# Substitutions in a nanobody directed at an SCP2 domain

The target was an SCP2 sterol-binding domain-containing protein from an unclassified Aureispira.

Target sequence, possibly one domain of the protein: MTAKEFILGFPDRINPESLEGKGDTCFHFKISGDGGGEFTAVIKGNEFSVVEGLENEAKCVITTSDKVLMAIINREQNPMTAVMFGKLKISNLNEMTKFAKPLGLM

Starting nanobody, numbered sequentially along the chain: EVQLVESGGGLVQPGGSLRLSCAASDYTISKLPMGWYRQAPGKGREFVAAINRGGSTLYADSVKGRFTISRDNSKNTVYLQMNSLRAEDTAVYYCAADPDRDTPDYYWGQGTQVTVSS

This is the structural model for those sequences.
Amino acid sequence: MTAKEFILGFPDRINPESLEGKGDTCFHFKISGDGGGEFTAVIKGNEFSVVEGLENEAKCVITTSDKVLMAIINREQNPMTAVMFGKLKISNLNEMTKFAKPLGLM
Amino acid sequence: EVQLVESGGGLVQPGGSLRLSCAASDYTISKLPMGWYRQAPGKGREFVAAINRGGSTLYADSVKGRFTISRDNSKNTVYLQMNSLRAEDTAVYYCAADPDRDTPDYYWGQGTQVTVSS
Repeated sequence: MTAKEFILGFPDRINPESLEGKGDTCFHFKISGDGGGEFTAVIKGNEFSVVEGLENEAKCVITTSDKVLMAIINREQNPMTAVMFGKLKISNLNEMTKFAKPLGLM
Repeated sequence: EVQLVESGGGLVQPGGSLRLSCAASDYTISKLPMGWYRQAPGKGREFVAAINRGGSTLYADSVKGRFTISRDNSKNTVYLQMNSLRAEDTAVYYCAADPDRDTPDYYWGQGTQVTVSS
């Protein structure tokens, strides 16, 4: 499964109950490599949507490669080590921590 | 060819200390982001500690305050000082070096056994 396929599939994998009480948010994903792309994920109420491209104003921007993202998802790469080593950039760590599990990143 | 060689493992009583060393085969490897991982019998490999190019460190919650990662540039060596050892710290400890920020791939050492037993 490519990083693009994983990101576009968020709405089908998210348990709506996991979003309760967390508020609205918007993420940008900037994923390099052949399996990557640019994406916008919007959480509004209990609804979660993803589109290609960078739309809206994001509260958190995630920048990484397709290979690094999928290694994190598959639990082959520690995400905090990836941040420290420069493999993963997160513009708003508090927002990321809040949504990491619903997004399958932890 | 990249080589990382761990040493310093052994048998130690609970509460004891060990210092692990990871010698890199050349200077360029010893400047990479580096870390320590461990694998207990029947479990997956888990993160222990890391040090980046700038000397900033990160620790797993289970070892914070007990373990210290450090680097000696003059010896091309990264260390893991392990204090207040517990039975749950028993594992094979692996050194890793990160050659490429765009991939999840690491260079790995052969591992060194640490056994904490009363």

All structures and binding effects reported here came from computational prediction, and none was measured.

## CDR3 and the edge of CDR2

Trial 1 made two substitutions in the binder's CDR3, P to S at position 104 and Y to L at position 106. P104 had rested against the target's helical residues K67 and A71, while Y106 had hydrogen-bonded to target Q77 and packed against target F85. Swapping in the pair left a predicted weaker binder, and the starting design remained the running best. The variant could not be placed reliably on the target. Losing proline's rigidity may have loosened the loop, but the two effects could not be separated.

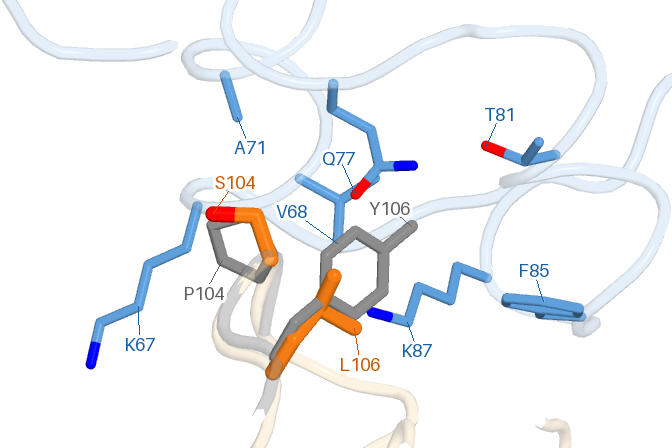
P to S at position 104 and Y to L at position 106, with old side chains in gray, new ones in orange and target residues, including K67, A71, Q77 and F85, in blue. Here and below, any dashes link polar atoms that lie close in one sampled model; the description keeps to bonds found in a majority of the models.

Trial 2 changed S to V at position 56 in CDR2, where the serine had only grazed target M84. The substitution appeared to impair predicted binding and was dropped. No dependable bound structure emerged. So marginal a contact explained little, although a branched side chain may have suited the local backbone less well than serine.

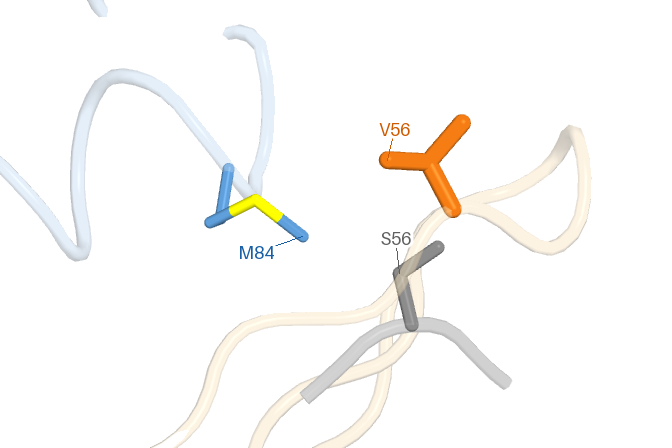
S to V at position 56, shown with target M84.

Trial 3 combined D to E at position 100 with T to I at position 103. Both original CDR3 residues had formed backbone hydrogen bonds with K87, in a loop of the target. The variant was predicted to bind less avidly than the running best, and its position on the target was uncertain. Backbone bonds depend on loop shape, which either the longer acid or the loss of the threonine hydroxyl could have disturbed.

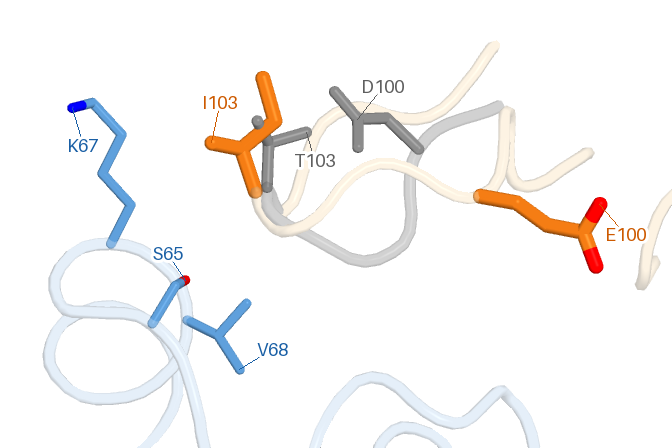
D to E at position 100 and T to I at position 103, shown with target S65, K67 and V68.

Trial 4 introduced R to W at position 101 and T to W at position 103. The binder's R101 had lain against target K87, the residue to which T103 made its backbone bond. The computed verdict was a loss. The model offered no trustworthy complex, and two large indole rings may have been hard to accommodate in this polar stretch of CDR3.

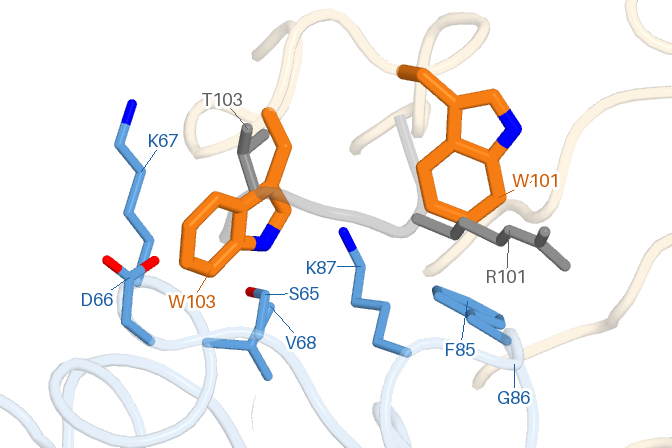
R to W at position 101 and T to W at position 103, laid onto the earlier design's pose, with target residues including K67, V68, F85 and K87.

Trial 5 paired S to F at position 56, at the fringe of target M84, with T to D at position 103, the backbone partner of target K87. This binder was expected to bind less avidly than the running best. Its binding mode was unresolved, so there was no evidence that the aspartate had found a nearby target lysine, and neither substitution could be singled out.

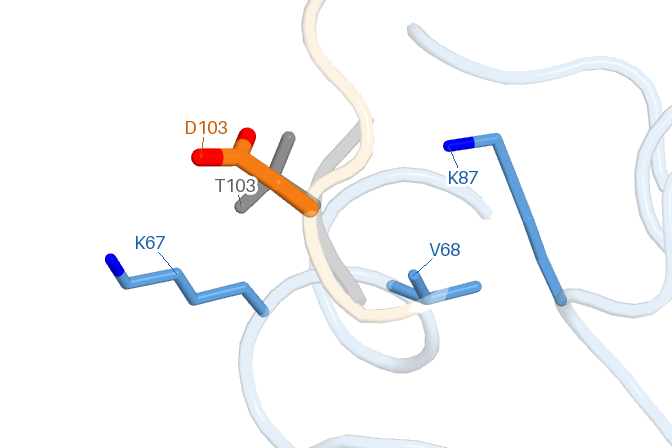
T to D at position 103, shown with target K67, V68 and K87.

Trial 6 tested R to M at position 101 alone, replacing the arginine that had packed against target K87. Swapping in methionine gave a predicted weaker binder, with no well-defined placement. Methionine kept a long, flexible chain but lacked the charge, which suggested that this position benefited from a polar, basic tip.

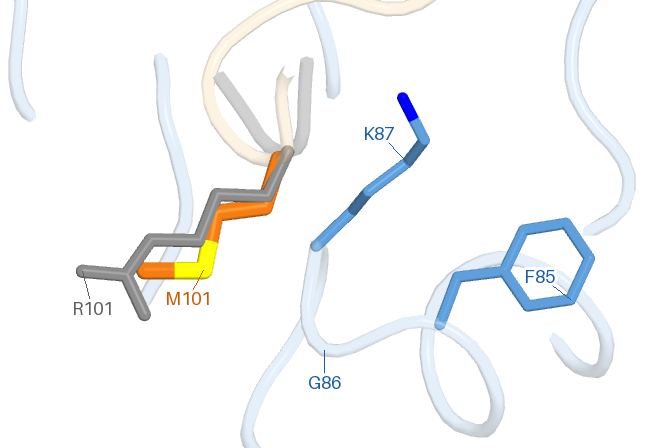
R to M at position 101, shown with target F85, G86 and K87.

Trial 7 made S to M at position 56 and T to Y at position 103, again altering the light contact with target M84 and the residue bonded to target K87. The pair appeared to impair modelled binding, and the new contacts could not be established. Both substitutions added bulk, a possible cost at either site.

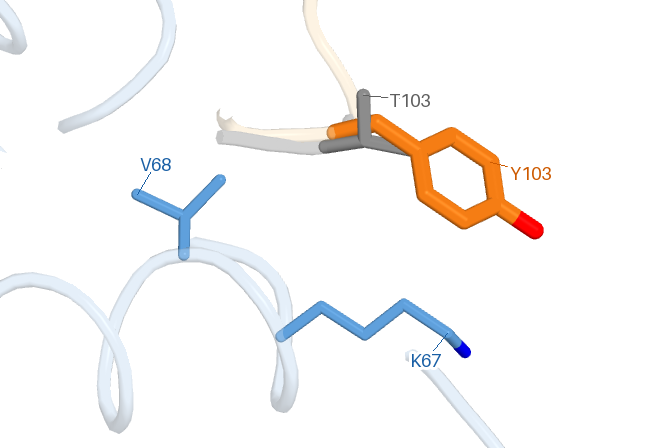
T to Y at position 103, shown with target K67 and V68.

Trial 8 made the conservative substitution S to T at position 56, beside target M84. The variant was predicted to bind less avidly than the running best, which was still the starting design. No reliable complex was obtained. Threonine retained the hydroxyl yet fared worse, as valine had, so the position seemed to prefer a small, unbranched residue for reasons the contacts did not reveal.

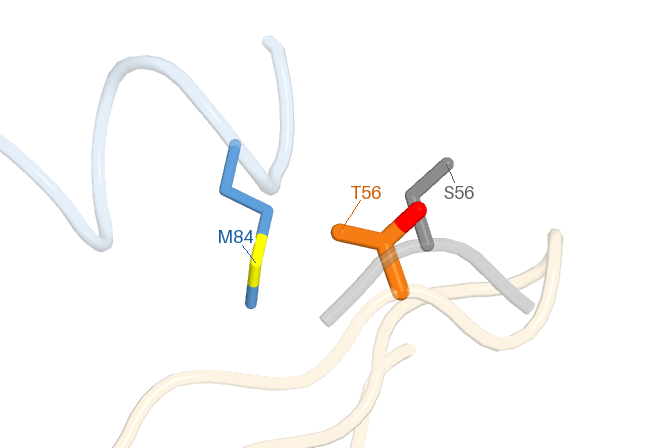
S to T at position 56, shown with target M84.

## Around target M84, F85 and K87

Trial 9 changed D to N at position 98 in CDR3. The aspartate had packed against target F85 and K87 and formed a salt bridge with the lysine. The predicted verdict was a gain, and the variant became the running best. N98 kept both packing contacts without the salt bridge. Elsewhere in the binder, framework F47 reached target T81, D105 gained a backbone hydrogen bond to target K87, and R101 shifted from target K87 to G86. A plausible reading was that holding a charge next to the phenylalanine ring had cost more than the salt bridge returned, a penalty avoided by a neutral amide of similar size.

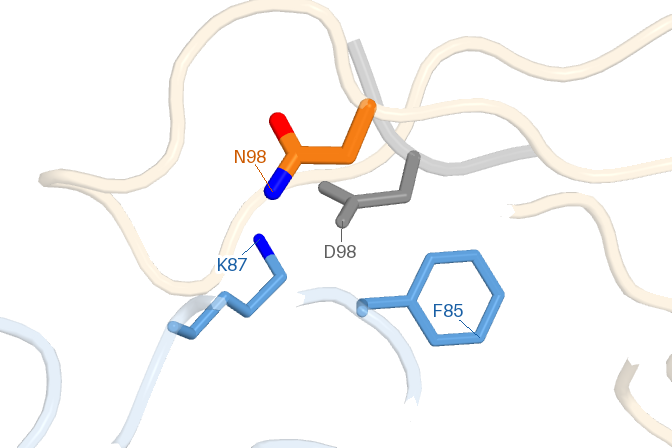
D to N at position 98, shown with target F85 and K87.

Trial 10 combined G to E at position 35 in CDR1 with N to D at position 52 in CDR2. The glycine had made only slight contact with target F85, and the asparagine had packed against target M84. This binder was expected to bind far less avidly than the running best and was set aside. It could not be positioned with confidence. An acid against the hydrophobic methionine was one possible cause, although the trial did not distinguish between the two new charges.

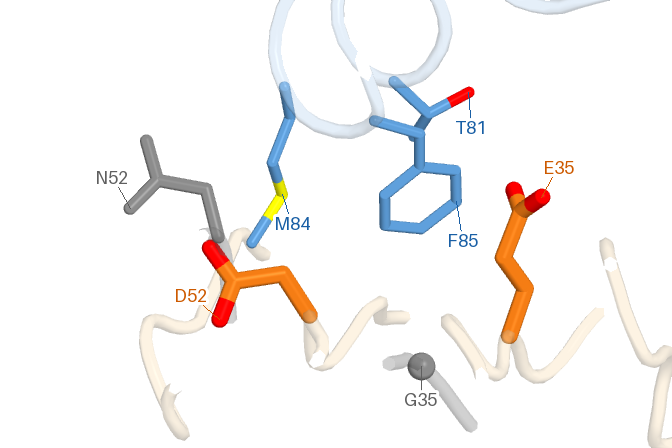
G to E at position 35 and N to D at position 52, shown with target T81, M84 and F85.

Trial 11 made N to S at position 52 and L to H at position 58. Both CDR2 residues had contacted target M84, and L58 had also covered target M80. Swapping in the pair left a much weaker predicted binder, whose orientation on the target was unclear. A shorter residue at one site and a more polar one at the other may have eroded the packing over these two helical methionines.

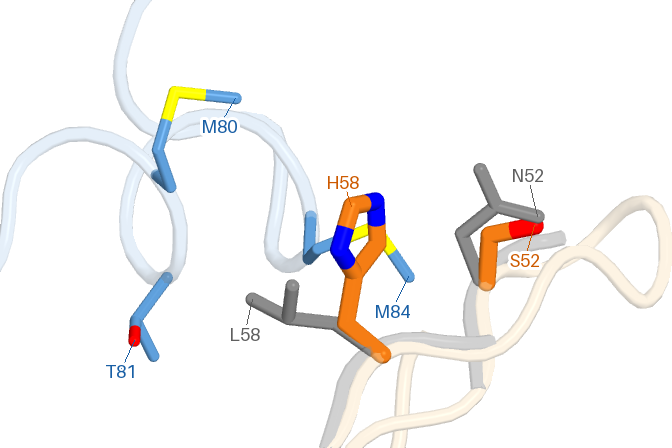
N to S at position 52 and L to H at position 58, laid onto the earlier design's pose, with target M80, T81 and M84.

Trial 12 changed N to Q at position 98, where the asparagine had sat against target F85 and K87. The substitution appeared to impair computed binding severely, and no convincing complex formed in the model. Because glutamine carries the same amide on a chain one carbon longer, the result pointed to limited room at this site.

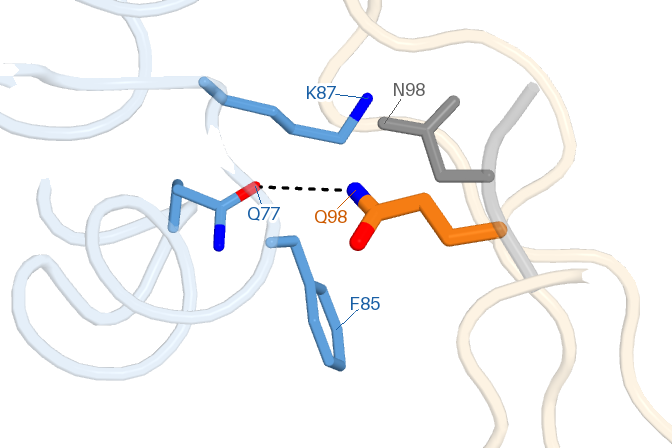
N to Q at position 98, shown with target Q77, F85 and K87.

Trial 13 paired L to N at position 58 with R to S at position 101. In the running best, L58 had packed on target M80 and M84, and R101 on target G86. The variant was predicted to bind far less avidly, so the design with N98 was retained. The bound structure was too uncertain to interpret. Loss of the hydrophobic leucine, of the long basic side chain, or of both would have been consistent with the earlier trials.

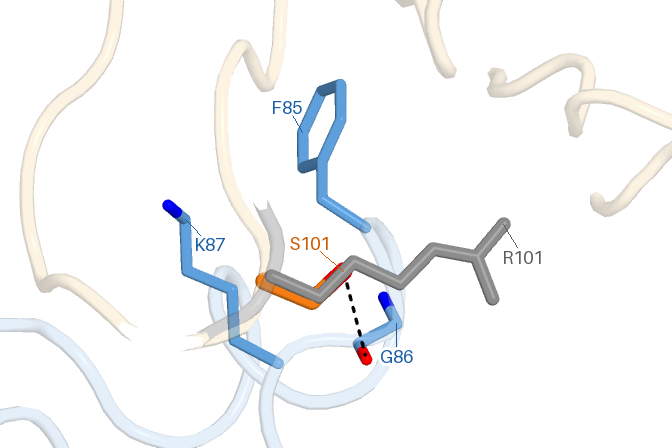
R to S at position 101, shown with target F85, G86 and K87.

## CDR1 and the base of CDR3

Trial 14 introduced M to Y at position 34 and N to S at position 98. The CDR1 methionine had only brushed target F85, whereas N98 had packed against target F85 and K87. The computed verdict was a gain, and both substitutions entered the running best. Y34 remained peripheral, while S98 stayed against target F85 and formed a hydrogen bond to target K87. Some binder contacts lapsed, including that of F47 with target T81 and the backbone bond of D105. Serine fitted the apparent preference for a short, neutral, polar residue, but a contribution from Y34 could not be excluded.

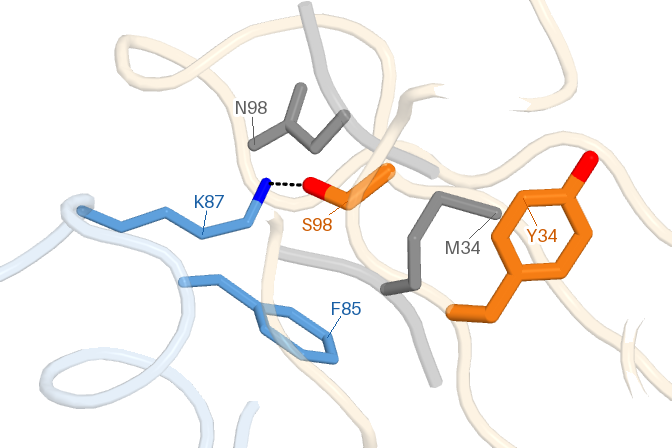
M to Y at position 34 and N to S at position 98, shown with target F85 and K87.

Trial 15 made D to T at position 105 and Y to V at position 106. The binder's D105 had by then been scarcely in contact with target K87, while Y106 still bonded to target Q77 and packed on target F85. This binder was predicted to bind far less avidly than the running best and was not kept. T105 gained a backbone hydrogen bond to target K87 and V106 still met target F85, but the bond to target Q77 disappeared, as did the contact between binder A50 and target F85. Two residues branched close to the backbone may have reshaped the loop, though the contacts alone did not account for so large a loss.

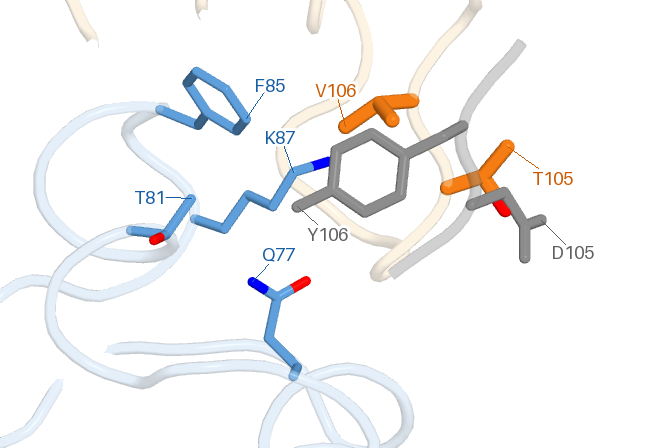
D to T at position 105 and Y to V at position 106, shown with target Q77, T81, F85 and K87.

Trial 16 combined G to E at position 35 with R to K at position 101. The glycine had lain at the margin of target F85, and the arginine against target G86. Swapping in the pair gave a stronger predicted binder, which became the running best. E35 hydrogen-bonded to target T81 and packed against target T81 and F85, while K101 kept the positive charge and lay along target K87. In the binder, F47 regained target T81 and N52 reached target F85, although D100 lost its backbone bond to target K87.

The glutamate plausibly filled space that glycine had left empty, but neither substitution was tested alone. Its presence here suggested that N to D at position 52 had been the liability in trial 10, with the caveat that the surrounding sequence had since changed.

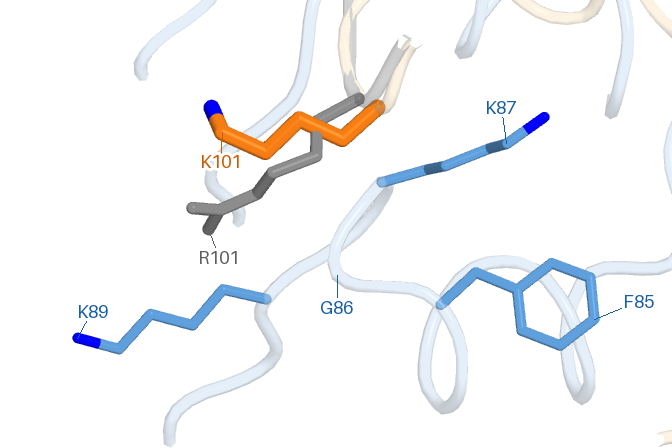
R to K at position 101, shown with target F85, G86, K87 and K89.

Trial 17 tested Y to L at position 106 alone, removing the tyrosine that had bonded to target Q77 and packed against target F85. The substitution appeared to leave predicted binding about the same, and the running best kept Y106. L106 made only a glancing contact with target K87. Binder E35 lost its hydrogen bond to target T81, while binder N52 gained one to the backbone of target M84, perhaps in compensation. The tyrosine's contacts therefore seemed dispensable in this background, which cast suspicion on P to S at position 104 in trial 1 without proving it responsible.

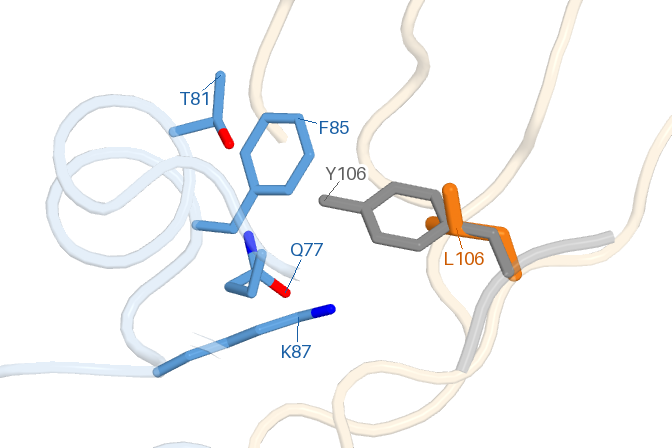
Y to L at position 106, shown with target Q77, T81, F85 and K87.

## The interface as a whole

The best design overall came from trial 16. It differed from the start by M to Y at position 34, G to E at position 35, D to S at position 98 and R to K at position 101. It was predicted to bind far better than the starting nanobody, with moderate confidence in the modelled interface.

Final sequence: EVQLVESGGGLVQPGGSLRLSCAASDYTISKLPYEWYRQAPGKGREFVAAINRGGSTLYADSVKGRFTISRDNSKNTVYLQMNSLRAEDTAVYYCAASPDKDTPDYYWGQGTQVTVSS

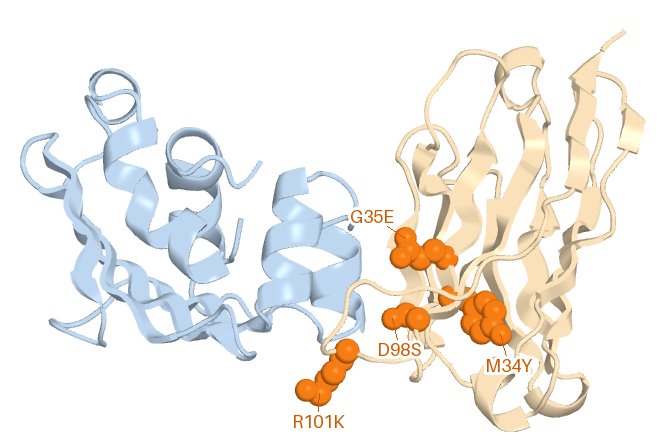
The whole final complex, with the target in pale blue, the binder in pale orange and the side chains that differ from the start as orange spheres.

The predictions favored a binder that enclosed the target's helical patch of M80, T81, M84 and F85. Binder P33, E35, A50, N52, S98 and Y106 surrounded target F85, and L58 covered the two methionines. The favored arrangement kept a hydrophobic residue at position 58, a neutral amide at 52 and a small serine at 56. It also placed glutamate at 35 and framework F47 against target T81.

Beside target K87, the predictions favored a short, uncharged, polar side chain at binder position 98, even at the expense of a salt bridge, and a long basic one at 101. Binder D102 and T103 supplied backbone hydrogen bonds to target S65 and K87, and P104 rested on target K67, V68 and A71. Position 106 accepted either tyrosine or leucine in the final background.

The clearest things to avoid, each tested alone, were glutamine at binder position 98, methionine at 101, and valine or threonine at 56. Paired substitutions argued less directly against an acid at 52, polar residues at 58, replacement of T103 or P104, and threonine at 105 together with valine at 106.